# Nanobody variants against the bacterial UPF0237 protein smi_1877

The nanobody covered a surface of smi_1877 formed by two helices, neighbouring strand residues and the loops beside them. This patch mixed acidic side chains with hydrophobic groups and exposed backbone.

Target sequence: MSIFVRIMLYYLKRILFNVQVSYFKKNWSLLMKAIITVVGKDKSGIVAGVSGKIAELGLNIDDISQTVLDEYFTMMAVVSSDEKQDFTYLRNEFETFGQTLNVKINIQSAAIFEAMYNI

Starting nanobody: QVQLVESGGGVVQPGRSLRLSCAASGFTVGSSWMGWYRQAPGKQRELVASINGRSGYPNYADSVKGRFTISRDNSKNTMYLQMNSLKPEDTAVYYCATKIAYGYRTTKYWGQGTQVTVSS

In silico complex, binder last:
Amino acid sequence: MSIFVRIMLYYLKRILFNVQVSYFKKNWSLLMKAIITVVGKDKSGIVAGVSGKIAELGLNIDDISQTVLDEYFTMMAVVSSDEKQDFTYLRNEFETFGQTLNVKINIQSAAIFEAMYNI
Amino acid sequence: QVQLVESGGGVVQPGRSLRLSCAASGFTVGSSWMGWYRQAPGKQRELVASINGRSGYPNYADSVKGRFTISRDNSKNTMYLQMNSLKPEDTAVYYCATKIAYGYRTTKYWGQGTQVTVSS
């Protein structure tokens, strides 16, 4: 099993639980929720750096998990905001920031998982 | 103590300009997300412009794009909103806000607001 499949399976259970809880609150506001994933070989400073970037953007960390899978450091964060966000801008910000830490950072809207749940 | 003090509001005719200031203390303007909100009578408070912490990247509501410019002067610990081509629908109380992180959560702090009235 590839390292990426193991990472995806580890986080999928948490994503599905969080999406289901949010759905049952019947909140139709324009709350932004997103999922940040980080993968790299060097742990030093990554959590503090990524958390600092999230705060700089005015986002909240609603949940965070980290683990070492094989030789890779992995981190996943659920983030939220009470303001609408431009995901093209956010992806570029986190991609550029990840390069400064020698890690790969992705951000995805939680809406993709909410659409899957509703199907 | 985090404090935000707005100034520069007033009564102006349509098409004119105003510059709002938000003097900050208790934190560094260049390190935190900051924004300008407005609330017209009977309406919900809405974000009209924001500026990211270190990057300084601005974002604008569609209703003000091209007319309003958010900026900051880190040496004066002050954020600004330049409002050009003002319209009657821009009439509102304008608030500055910041989000300060304490651990994984941010706390939003508000100023007291400054009135902007656009009428002939």

All structures and binding outcomes described here were computed, with no experimental measurement. Each step mutated the running best and was compared with it. Numbering was sequential along each chain, not by an antibody scheme.

## CDR2 and the target helices

Step 1 introduced R54Y where the binder's Arg54 lay against target Glu56. Predicted binding was essentially unchanged, and the starting design remained the running best. Tyrosine kept the contact, suggesting that a positive charge was dispensable here, although binder Ser55 lost its backbone hydrogen bond to Glu56.

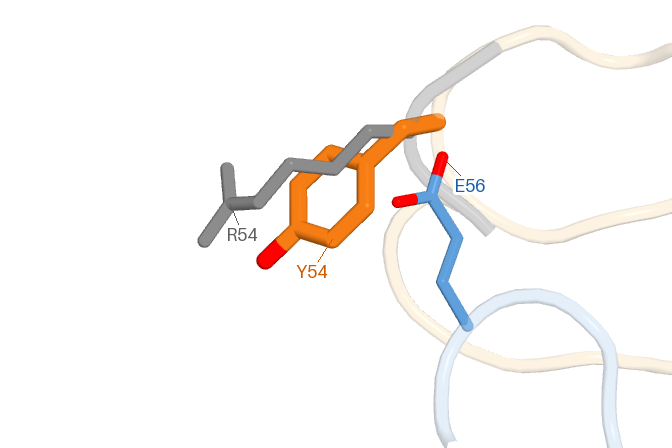
R54Y beside target Glu56, with the old side chain in gray, the new one in orange and the target in blue. Throughout, dashed lines are the polar contacts of just the one model drawn; the text counts only contacts that most of the models share.

Step 2 combined G53E and R54S. The binder's Gly53 had shared a backbone-to-backbone hydrogen bond with target Glu56, which Arg54 also touched. The pair was predicted to impair binding severely, and no reliable pose emerged. A glutamate near Glu56 may have been repelled, but the two mutations were not separated.

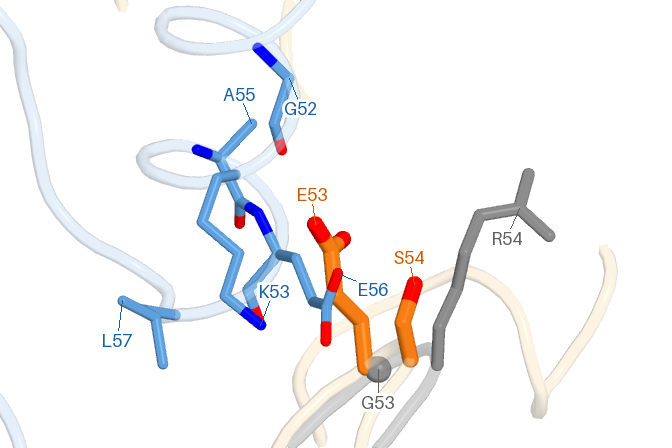
G53E and R54S, laid onto the earlier design's pose, near target Lys53, Glu56 and Leu57.

Step 3 paired G53V with S55D, at two binder residues whose backbones hydrogen-bonded to target Glu56. The variant came out about level in the prediction and was not kept. Val53 made no steady contact, while Asp55 hydrogen-bonded to target Tyr89 but approached the like-charged Glu93. Binder Ser32 gained contacts with Glu56 as Trp33 lost those with target Leu57 and Gly58, so gains and losses may have cancelled.

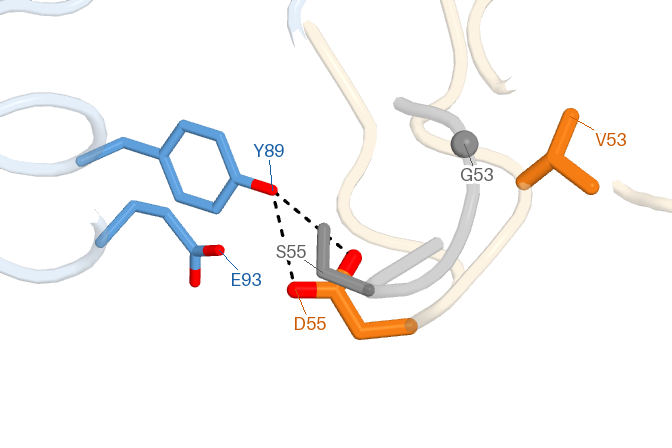
S55D and G53V with target Tyr89 and Glu93, the old binder laid onto the new pose.

In step 4, Y57W enlarged the binder ring that rested on target Tyr89. The mutation was expected to reduce affinity. The complex could not be modelled with confidence, leaving poor fit of the larger indole as only a possible cause.

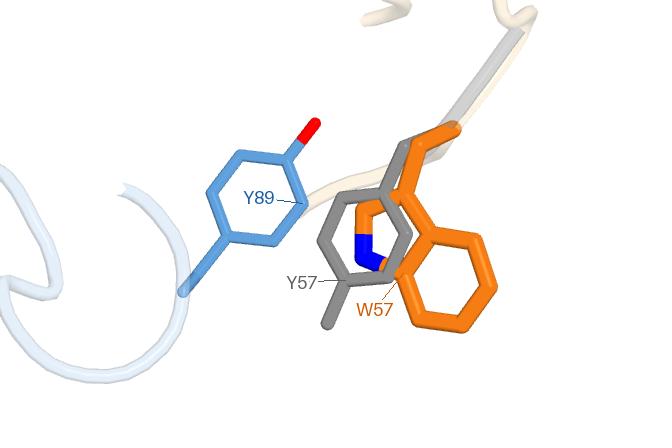
Y57W beside target Tyr89.

Step 5, G53A, added a methyl group to the binder residue bonded to the backbone of target Glu56. It came out ahead in the prediction and became the running best. Ala53 kept that bond and also packed against Glu56, which perhaps outweighed the loss of binder Ser55's bond to the same residue.

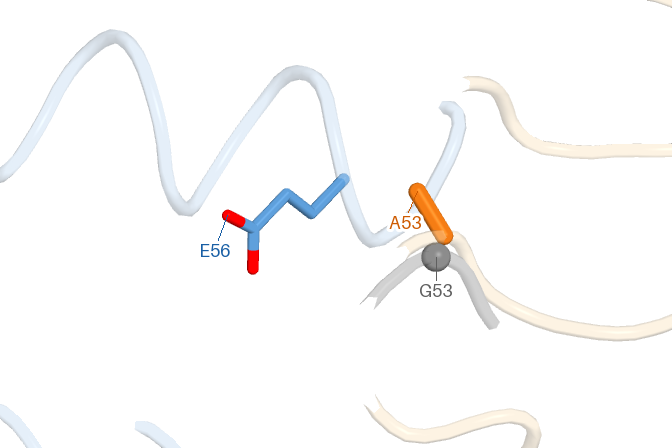
G53A beside target Glu56.

## The CDRs around Glu56, Gly58 and the acidic loop

Step 6 made W33N in CDR1 and Y57V in CDR2. The binder's Trp33 had covered target Leu57 and Gly58, and its Tyr57 had met target Tyr89. The variant fell far behind in the prediction and had no dependable pose. Removing two aromatic surfaces probably cost packing, though neither mutation could be blamed alone.

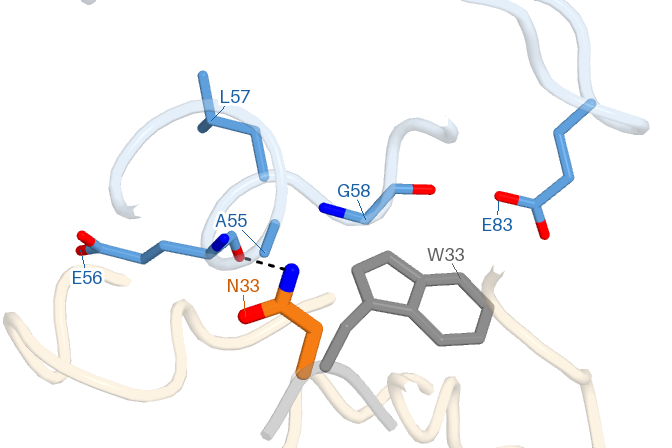
W33N near target Glu56, Leu57, Gly58 and Glu83.

Step 7, A53N, replaced the binder alanine that touched target Glu56 and bonded to its backbone. A large loss of affinity was predicted. No convincing arrangement was found; the amide may have been hard to accommodate so near the target helix.

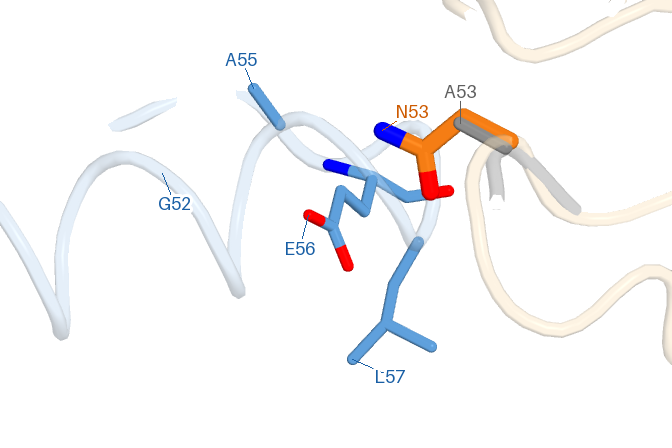
A53N, laid onto the earlier design's pose, near target Gly52, Ala55, Glu56 and Leu57.

Step 8 combined N52T and K99R. The binder's Asn52 had hydrogen-bonded to target Tyr89, while Lys99 in CDR3 bonded to the backbone of target Gly58 and formed salt bridges with Asp82 and Glu83. Together the mutations were predicted to improve binding, and both were carried forward.

The pose shifted, and Thr52 lay against target Leu57. Arg99 gave up the salt bridges but kept the Gly58 bond, stretched along target Gly58, Leu59 and Asn60, and hydrogen-bonded to Asn60. The binder's framework Tyr37 switched from target Glu83 to Asp82, and its Tyr104 lost a backbone bond to target Ile61. Arginine's broad, donor-rich guanidinium plausibly suited this stretch, although its share of the gain was not isolated.

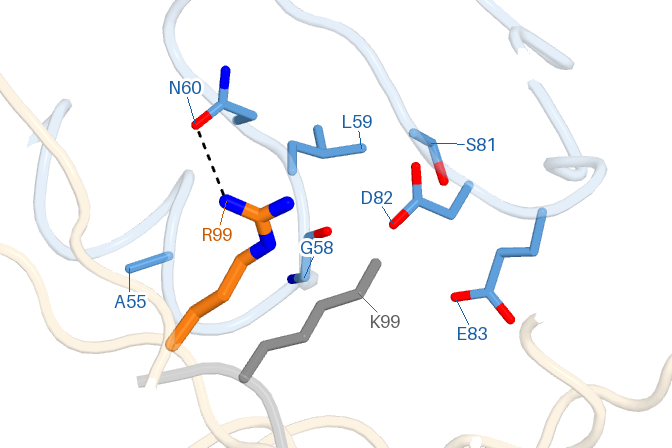
K99R among target Gly58, Leu59, Asn60, Asp82 and Glu83.

Step 9 introduced A53H, where the binder's alanine still contacted target Glu56. This was expected to reduce affinity sharply. The binder could not be placed reliably, possibly because the ring crowded the close backbone pairing.

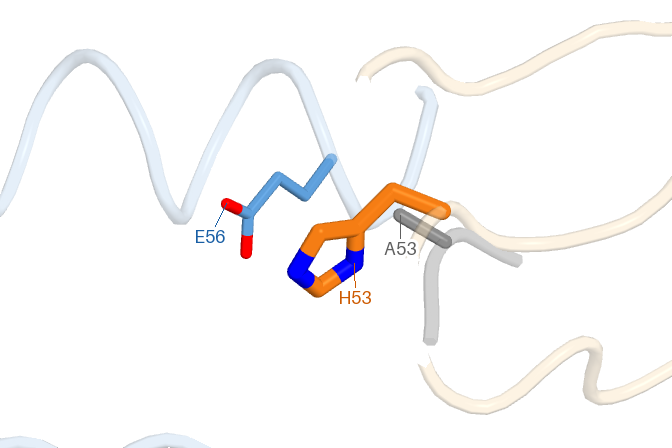
A53H beside target Glu56.

Step 10 joined W33Y to R99K. The binder's Trp33 had spanned target Glu56 to Gly58, and its Arg99 had spanned Gly58 to Asn60. The pair came out behind in the prediction. Tyr33 hydrogen-bonded to target Glu83 but no longer reached Glu56, and Lys99 regained its salt bridges while leaving Leu59 and Asn60. Reduced coverage at either site could have been responsible.

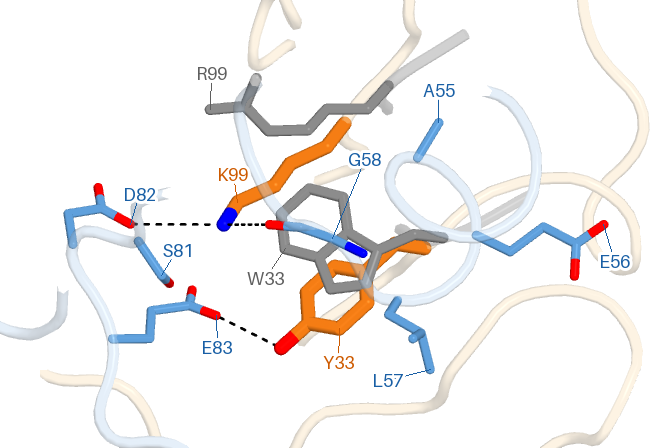
R99K and W33Y near target Glu56, Leu57, Gly58, Asp82 and Glu83.

In step 11, A53R put a long cationic side chain in place of the binder alanine next to target Glu56. Modelled binding was greatly impaired, and no trustworthy pose resulted. Bulk may have mattered more than any attraction to the glutamate.

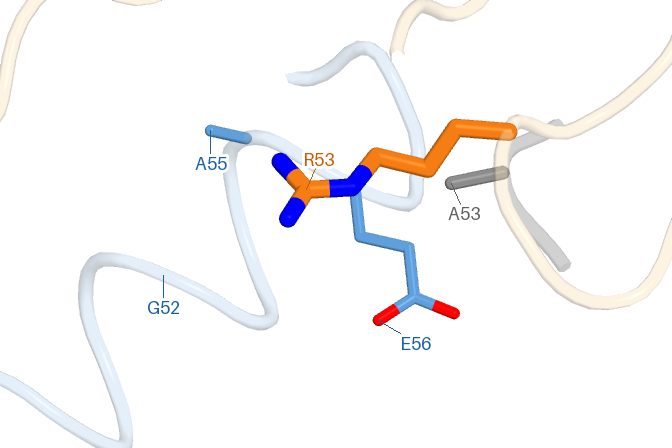
A53R near target Gly52, Ala55 and Glu56.

Step 12, W33H, changed only the binder tryptophan lying across target Glu56, Leu57 and Gly58. It was predicted to impair binding. Like tyrosine, histidine bonded to target Glu83 but lost Glu56, and contacts from binder Leu47, Asn59 and Gly103 also lapsed. The new bond apparently did not make up for a smaller ring.

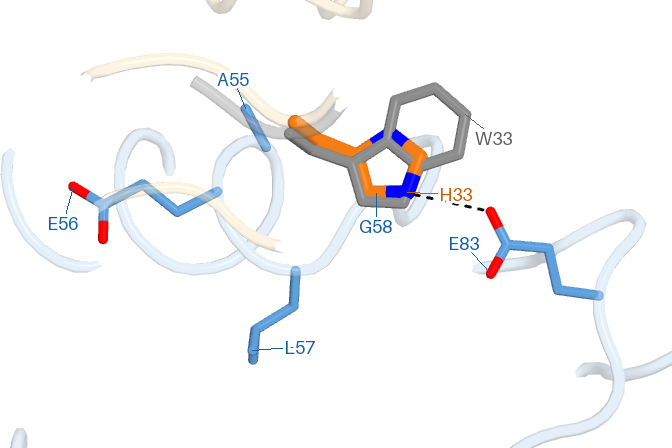
W33H near target Glu56, Leu57, Gly58 and Glu83.

Step 13, A53G, removed the binder methyl group that touched target Glu56. The return to glycine was expected to enhance affinity and gave the new running best. The backbone bond persisted, binder Thr52 gained packing and a hydrogen bond with target Tyr89, and Trp33 bonded to target Glu83, although binder Thr106 lost its bond to Asn60. Since alanine had been favored in step 5, the preference seemed to depend on context: after N52T and K99R, glycine may have let CDR2 settle better.

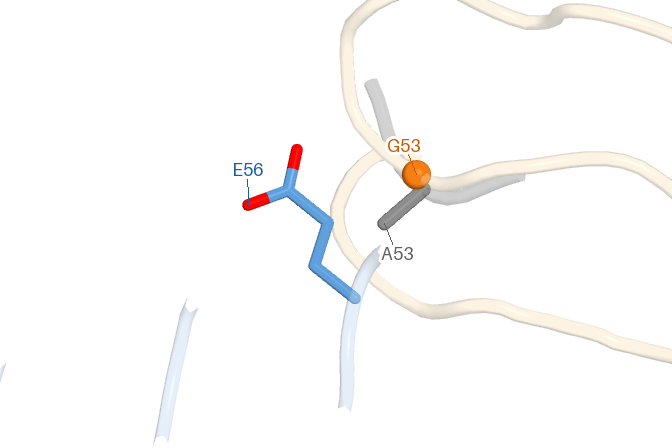
A53G beside target Glu56.

Step 14 combined S31T and R99K. The binder's Ser31 had only grazed target Glu56, whereas its Arg99 contacted target Ala55, Gly58, Leu59 and Asn60. The prediction placed this variant far behind. Thr31 remained peripheral, while Lys99 kept only Gly58 of those four and paired with Asp82 and Glu83. Binder Thr106 also lost a bond to the backbone of Leu59. These changes pointed toward R99K, without excluding a cost from S31T.

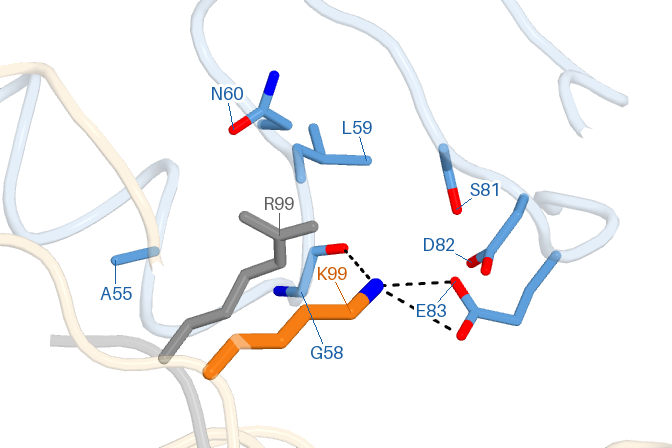
R99K among target Ala55, Gly58, Leu59, Asn60, Asp82 and Glu83.

Step 15, W33S, removed the binder indole that covered target Glu56 to Gly58 and bonded to Glu83. Predicted affinity dropped steeply, and the pose was uncertain. Serine presumably offered too little surface, in keeping with the milder loss seen with histidine.

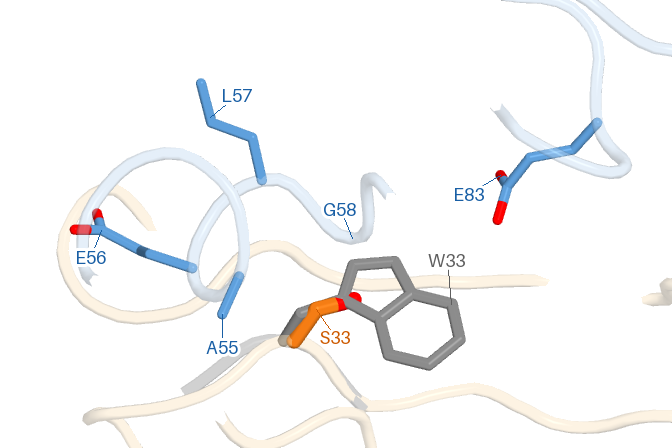
W33S near target Glu56, Leu57, Gly58 and Glu83.

## CDR3 at Asp82 and the target strand

In step 16, K108Y replaced the binder lysine that formed a salt bridge with target Asp82. It was predicted to impair binding greatly. Tyr108 made a hydrogen bond to Asp82 instead, while binder Trp33, Arg99 and Thr106 each lost a contact and Arg99 gained another. A neutral hydroxyl was probably a poor substitute for positive charge beside this acidic loop.

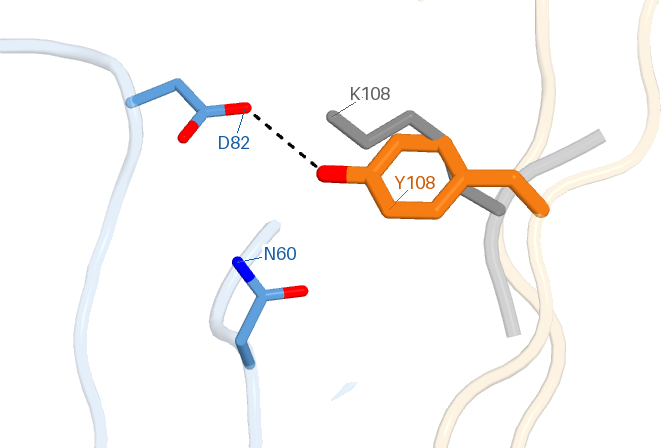
K108Y near target Asn60 and Asp82.

Step 17, Y104F, altered a binder residue that packed against target Val47, Ile64 and Gln66 and hydrogen-bonded to Gln66. Computed binding hardly moved, so tyrosine was retained. Phenylalanine preserved the packing without the bond, suggesting that the hydroxyl contributed little.

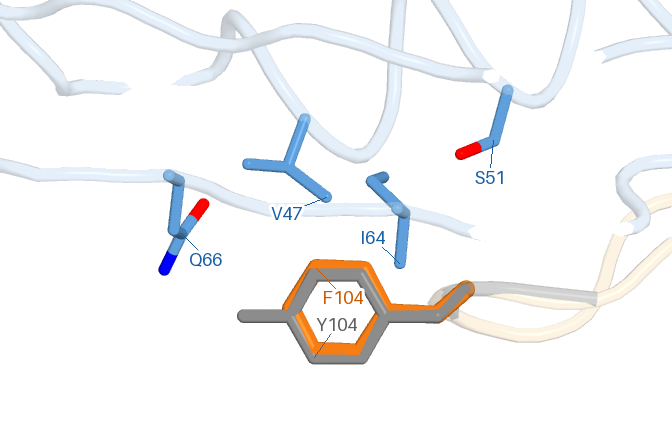
Y104F near target Val47, Ser51, Ile64 and Gln66.

## The interface as a whole

The overall best was the design from step 13. It differed from the start by N52T and K99R and came out far ahead of it in the prediction.

Final nanobody: QVQLVESGGGVVQPGRSLRLSCAASGFTVGSSWMGWYRQAPGKQRELVASITGRSGYPNYADSVKGRFTISRDNSKNTMYLQMNSLKPEDTAVYYCATRIAYGYRTTKYWGQGTQVTVSS

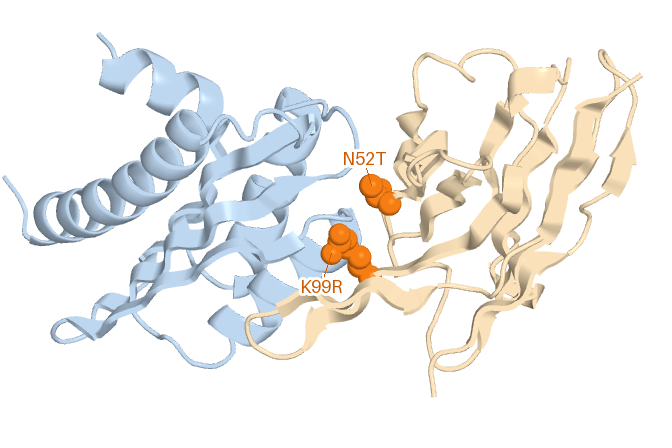
The final complex, with the target in pale blue, the binder in pale orange and the side chains that differ from the start as orange spheres.

The predictions favored a binder that covered the target from Ala55 to Asn60, using tryptophan at position 33 and arginine at 99, although the arginine was only compared alongside other mutations. In CDR2, they favored Thr52 and Tyr57 against target Tyr89 and a very small residue at 53, glycine in the final context, pairing with the backbone of target Glu56. In CDR3, they favored a positive charge at 108 opposite target Asp82 and accepted either tyrosine or phenylalanine at 104. They disfavored smaller side chains at binder position 33, bulky polar or charged ones at 53, tryptophan at 57 and tyrosine at 108.